Q: The target is an AraC family DNA-binding response regulator from Bacteroides, possibly just one domain of it.

Target sequence: MSILQDHKGNMWFATWDGINKFNGYSFKTYKARQGNLISLTNNRVDRMYEDRYGYLWVLTYDNRAHRFDPRTETFEQVPATGEASTYNVLTIEVLPNGVVWLLTEATEPSEFARMRTLTGFLPIRIR

Starting minibinder: QEELSKITLILQPNGIIKATVTVDGKVYEFDLPAKDIDKATEYWQKIVELAEKGEEIPIDTFSLN

Modelled complex:
Amino acid sequence: MSILQDHKGNMWFATWDGINKFNGYSFKTYKARQGNLISLTNNRVDRMYEDRYGYLWVLTYDNRAHRFDPRTETFEQVPATGEASTYNVLTIEVLPNGVVWLLTEATEPSEFARMRTLTGFLPIRIR
Amino acid sequence: QEELSKITLILQPNGIIKATVTVDGKVYEFDLPAKDIDKATEYWQKIVELAEKGEEIPIDTFSLN
């Protein structure tokens, strides 16, 4: 279990029942919901990271990752929906400049070597 | 309207990196030697900067070989 204090002072808890937010008064749990494409896919959370934009990056024990938007309370599977089922996310690294790096390893037997992929993410605001 | 841009870097056995940059629904693909990985990330971040300003991306200005 890991603990994170976000920049607004909320406490976040990585548990085997999703991520849990304590705002000083109450708890709220964010976890997998069957058939819900904007929820977690696995409730056993390993690690959490806050980026400079206030998103939470969540690594689950099944080697999948999500970016959680606390404003909309929604998860986006990373590196991409569909592709995550063929890759293990090994590590997440959040940089102060706003870039988030994921180190992934392909799980398909057709990979010549267990090739590692480095994927960087940066939010962009399009007009 | 925030969206994620990304760069994907795959190191191949021959020491060549296959880089894929996705910004604003557009995809840019490049091959580069592993020693030039910092150039690929600089290109990606420059593309993001230009896209946020609504400017065209001058692909010929960024040499990645």

A: All structures and binding effects here are computed estimates that only experiments could confirm.

Q: The first step mutates the binder with E2K, L4M, L9A and I10Y. E2 bonds to target Y55 and R71, L4 lies against R67, F121 and P123, L9 meets W101 and L118, and I10 touches T117. What happens?

A: Predicted affinity decreases sharply, and no reliable complex emerges. Reversing a charge beside target R71 and shrinking L9 may both hurt.

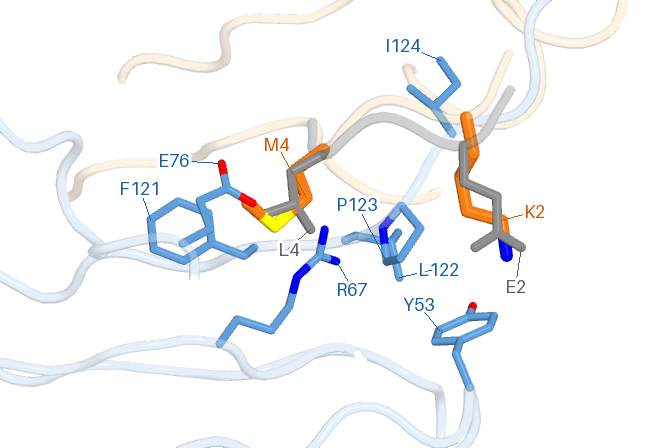
L4M and E2K near target R67 and F121, with old side chains gray, new ones orange and target residues blue. Here and below, any dashes link polar atoms that lie close in one sampled model; a bond that most other predictions lack is treated as absent in the text.

Q: Next come E2D, L11N and W44H. Binder L11 grazes target M115, while W44 covers V99, W101 and G120 to L122.

A: This is predicted to bind better and becomes the current lead. D2 hydrogen-bonds to target Y55 and R67 and forms a salt bridge with R125. N11 has no stable contact, H44 keeps F121 and L122, and binder I37 and A40 now reach W101. The shorter acid and smaller ring may allow a closer fit, though neither is tested alone.

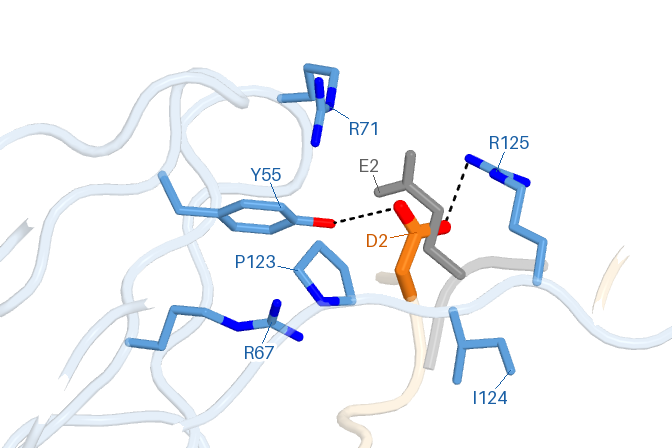
E2D among target Y55, R67, R71 and R125.

Q: What about E3K, L4P, D24E and V48A? Binder E3 pairs its backbone with target I124, L4 now also touches V78, D24 meets I126, and V48 covers L122 and I124.

A: The set is computed to be strongly unfavorable, with no dependable pose. Proline lacks a backbone NH and probably distorts the binder's first strand.

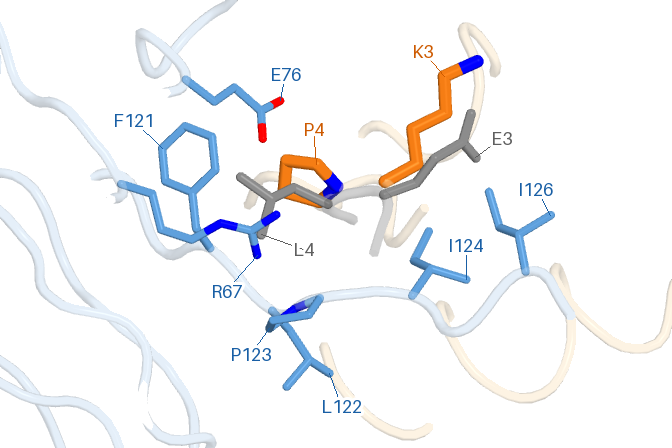
L4P and E3K near target F121, P123 and I124.

Q: And Q1E, E3K, D24K and Q45A? Binder Q1 contacts target Y55, D69 and T74, and Q45 contacts N97 and L122.

A: Predicted affinity falls steeply. E1 loses its hold, K3 keeps the backbone pairing, K24 shifts to target I124, and A45 only skims L122. Binder D2 loses its salt bridge and backbone bonds. Repulsion between E1 and target D69 could be unsettling this end.

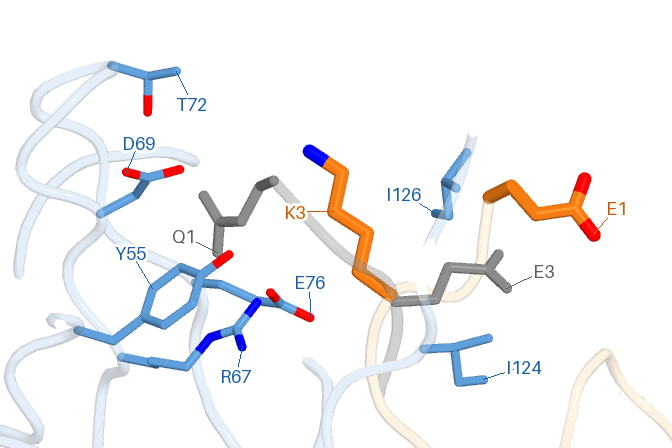
E3K and Q1E with target D69, I124 and I126.

Q: How do L4M, I7A and A40G fare? Binder I7 and A40 both touch target W101, and I7 pairs with G120.

A: They are predicted to be highly deleterious, leaving the placement uncertain. Glycine may weaken the binder's helix, but the three effects cannot be separated.

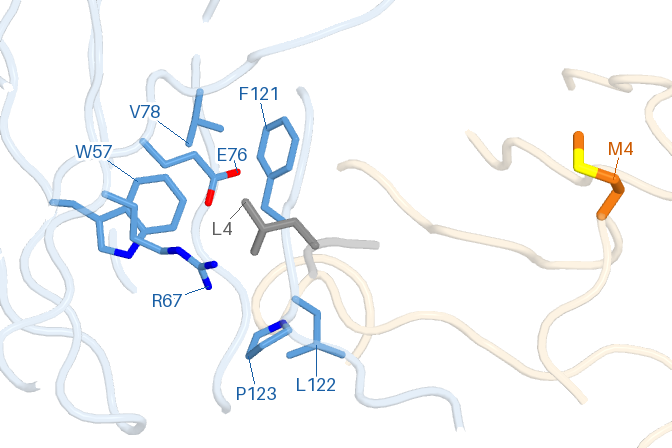
L4M overlaid on the earlier pose, near target R67, V78 and F121.

Q: Now D2I, L4E and K6E, where binder K6 lies along target T119 and F121?

A: This is predicted to bind far worse, with no convincing complex. E4 would put a charge against target F121 and P123, a likely penalty.

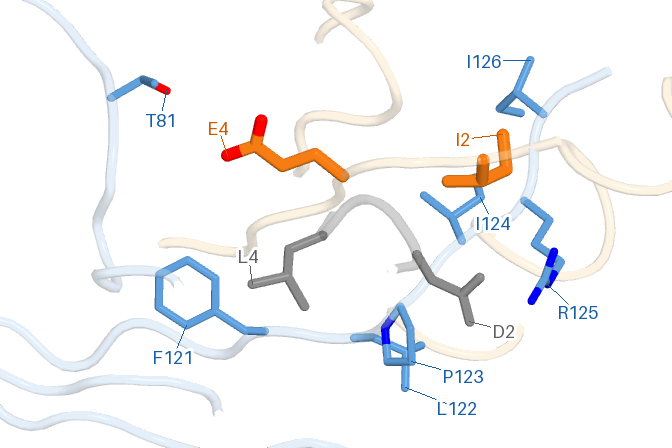
L4E and D2I overlaid on the earlier pose, near target F121, P123 and R125.

Q: What of L9E, A40V and E52Q? Binder L9 and A40 touch target W101, and E52 meets I124 and the R125 backbone.

A: Predicted affinity drops greatly, and the pose is unresolved. Glutamate is probably a poor substitute for leucine against the target's tryptophan ring.

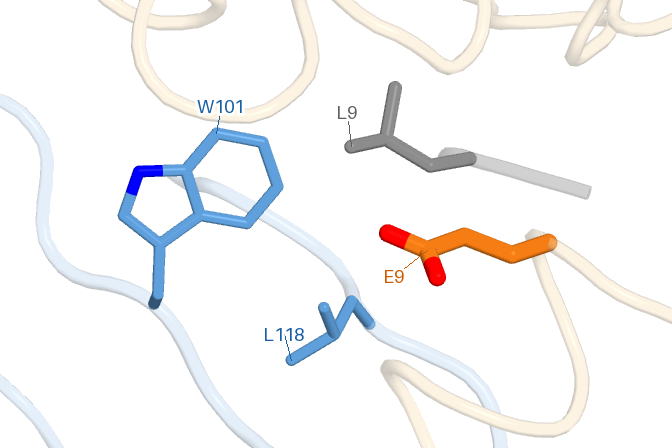
L9E overlaid on the earlier pose, beside target W101 and L118.

Q: Take D2L, L4M and T41I. Binder T41, in the helix, touches target N97 and V99 and hydrogen-bonds to W101.

A: These are computed to be unfavorable. L2 keeps its backbone bonds but has no salt bridge, M4 reaches target W57 and E76, and I41 touches only W101. Binder I37 and A40 lose W101, suggesting that the bulkier I41 displaces the helix.

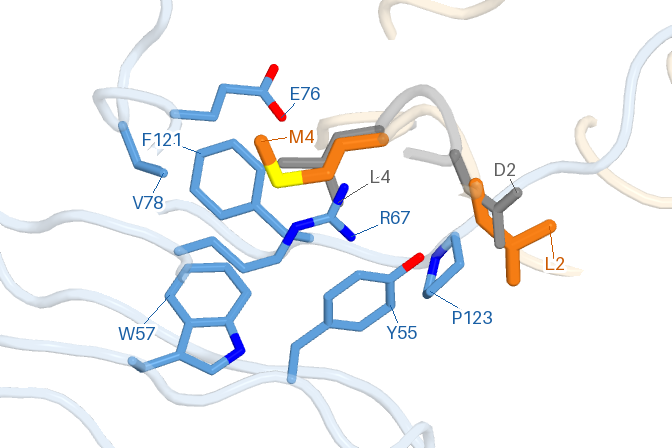
L4M and D2L with target Y55, W57, R67 and F121.

Q: Then E3S, S5Y, T8Y and Q45I? Binder E3 and S5 pair with target I124 and L122, T8 brushes T117 to T119, and Q45 bonds to N97.

A: The variant is predicted to bind much worse and has no trustworthy pose. Two large rings might crowd the paired strands, but the cause is unclear.

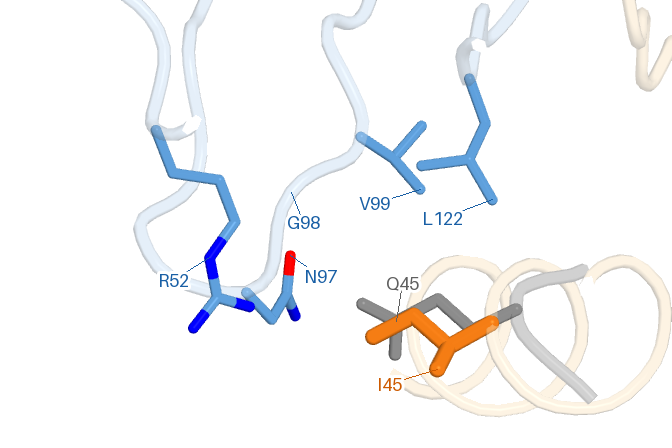
Q45I overlaid on the earlier pose, near target N97, V99 and L122.

Q: Consider L9W, I37F, T41S and A51I. Binder L9, I37 and T41 all contact target W101, while A51 skims I124 and I126.

A: The combination is predicted to be strongly deleterious. W9 keeps the leucine's contacts, F37 moves to target L118, S41 bonds to N97, and I51 meets I124. The contacts hardly explain the loss, though crowding near W101 is possible.

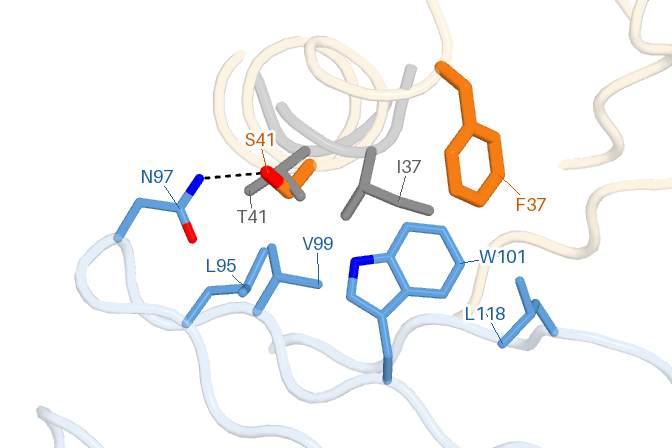
T41S and I37F around target N97, W101 and L118.

Q: What about E3K, I7A, T41A and Q45A together? The old binder residues contact target I124, W101 and G120, N97 to W101, and N97 and L122, respectively.

A: Predicted affinity increases, making this the current lead. K3 and A7 preserve the backbone pairing. A41 rests on target V99 and W101 and bonds through its backbone to N97, A45 makes only light contact, and binder L9 adds side-chain contact with L118. Smaller side chains may let helix and strand settle closer. E3K, I7A and Q45A each appeared in unfavorable sets, so context evidently matters.

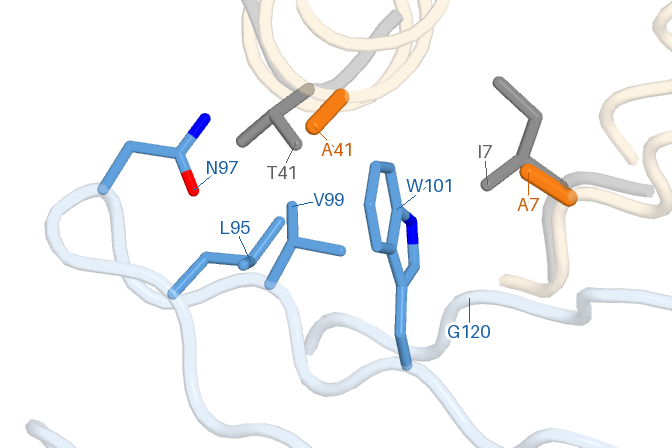
T41A and I7A near target V99, W101 and G120.

Q: Next are L4F, K6E, A45F and V48S. Binder L4, A45 and V48 all meet target L122, and K6 now forms a salt bridge with E83.

A: This is computed to be very unfavorable. F4 loses target V78 and F121, E6 loses E83, F45 leans on L122, and S48 scarcely reaches L122 or I124. Charge reversal and weaker hydrophobic packing are plausible causes.

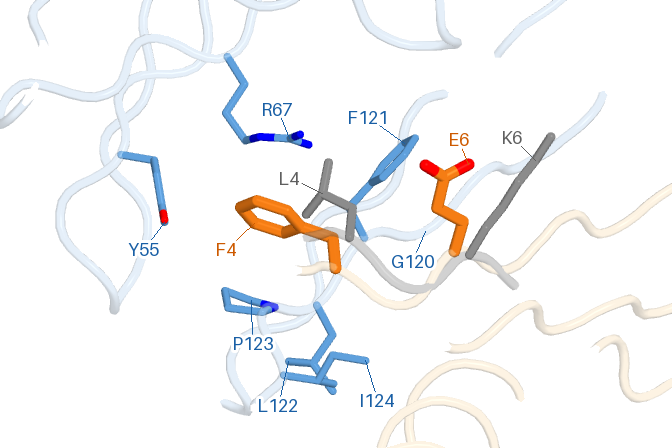
L4F and K6E near target R67, F121 and P123.

Q: And I10T, D31K and D38R? Binder I10 grazes target M115, D31 has no lasting contact, and D38 brushes W101.

A: These are predicted to be neutral, so the current lead stays. T10 and K31 make no stable contact. R38 touches target W101 and bridges to E93, a gain perhaps offset by binder H44 losing G120 and L122.

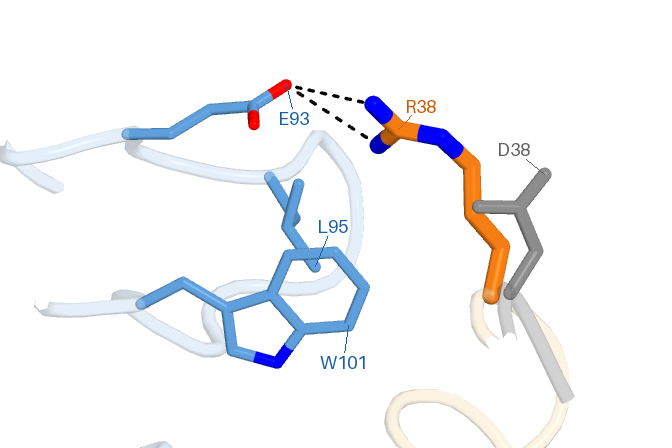
D38R with target E93, L95 and W101.

Q: How about L4V, A7K, I10V and A41F? Binder L4 sits against target F121 and its neighbors, A7 pairs with G120, I10 skims M115, and A41 contacts V99 and W101.

A: Predicted affinity decreases greatly, with no credible pose. Lysine and phenylalanine probably need more room than these alanine sites offer.

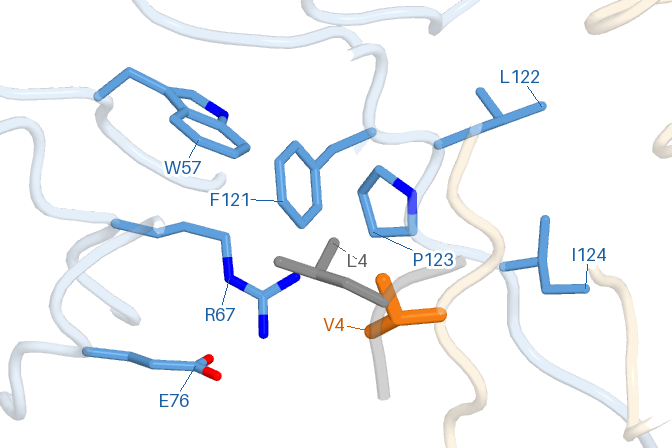
L4V near target R67, F121 and P123.

Q: What do L4I, K6M and D38Y do, given binder L4's broad contacts, K6's bridge to target E83 and D38's light touch on W101?

A: They are predicted to bind worse. I4 retains only target F121, and M6 keeps T119 and F121 without the bridge. Those losses seem to outweigh Y38's contacts with L95 and W101.

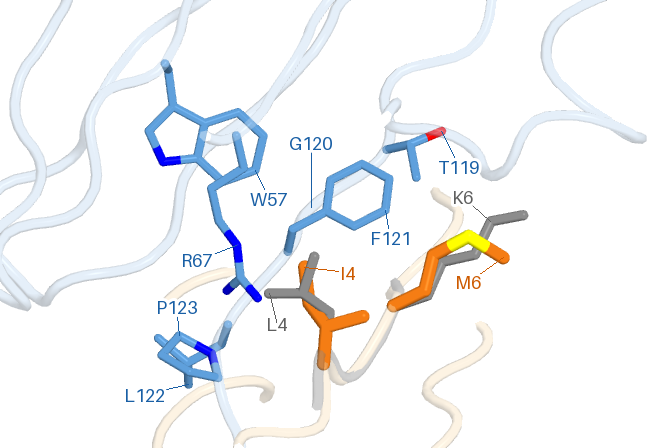
L4I and K6M near target T119 and F121.

Q: Now D2I, L4M, P33K and D38R. Binder D2 bonds to target Y55, R67 and R125, L4 and D38 sit as before, and P33 has no stable contact.

A: Predicted affinity is essentially unchanged, and the current lead stands. I2 loses the polar bonds, M4 keeps most of leucine's contacts, and K33 stays clear. R38 bridges to target E93 and binder Q1 pairs with I126, which may compensate. D2I and L4M are thus tolerated in this setting.

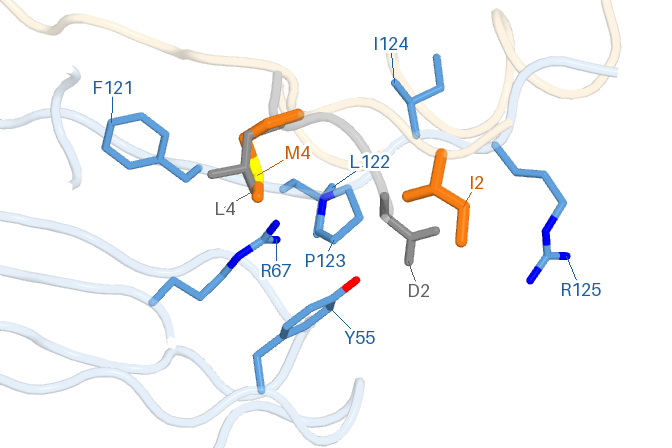
L4M and D2I with target R67, P123 and R125.

Q: What about S5P, K6R and A41E? Binder S5 pairs with target L122, K6 bridges to E83, and A41 rests on V99 and W101.

A: They are predicted to be severely deleterious, with no reliable placement. Proline cannot donate the backbone hydrogen bond, and E41 would press a charge onto a hydrophobic patch.

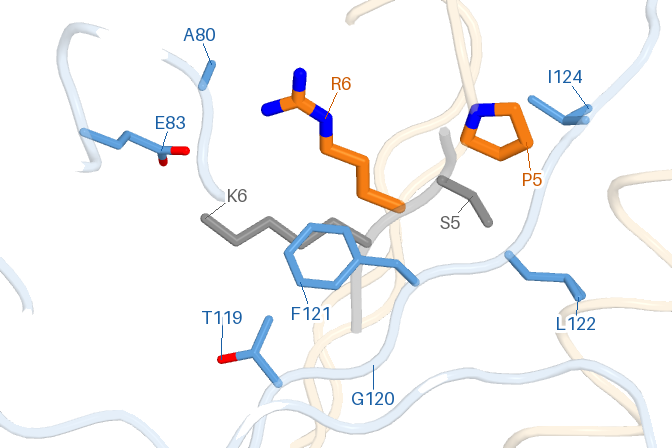
K6R and S5P overlaid on the earlier pose, near target E83, F121 and L122.

Q: Which design is best overall?

A: The current lead, carrying E2D, E3K, I7A, L11N, T41A, W44H and Q45A. It is predicted to bind far better than the start, with a confidently modelled interface.

Final sequence: QDKLSKATLINQPNGIIKATVTVDGKVYEFDLPAKDIDKAAEYHAKIVELAEKGEEIPIDTFSLN

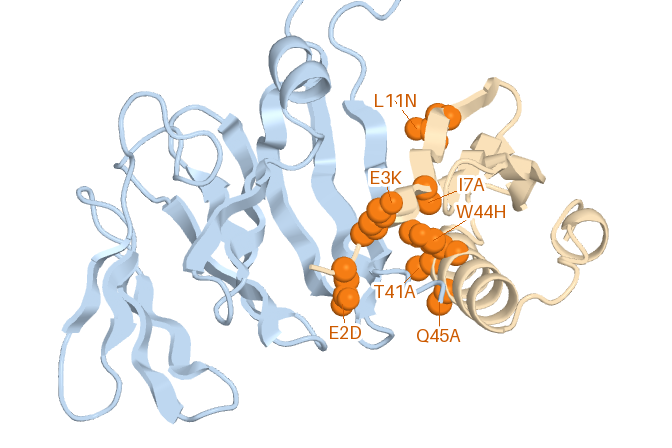
The final complex, with the target pale blue, the binder pale orange and changed side chains as orange spheres.

Q: What does this target want from a binder?

A: The predictions favor a strand whose positions 3, 5, 7 and 9 pair with the backbone of target I124, L122, G120 and L118. They favor binder leucine at 4 against target F121 and P123, with methionine sometimes tolerated, and leucine at 9 against W101. Lysine at 6 suits target E83, while aspartate at 2 suits R125 but appears replaceable. On the binder's helix, H44, V48 and E52 cover the target's G120 to R125 stretch, and alanines at 41 and 45 work together with alanine at 7.

The predictions disfavor proline in the pairing strand, acids at binder positions 4, 6 and 9, and bulk at 41. Because every step combines mutations, these individual preferences remain inferences.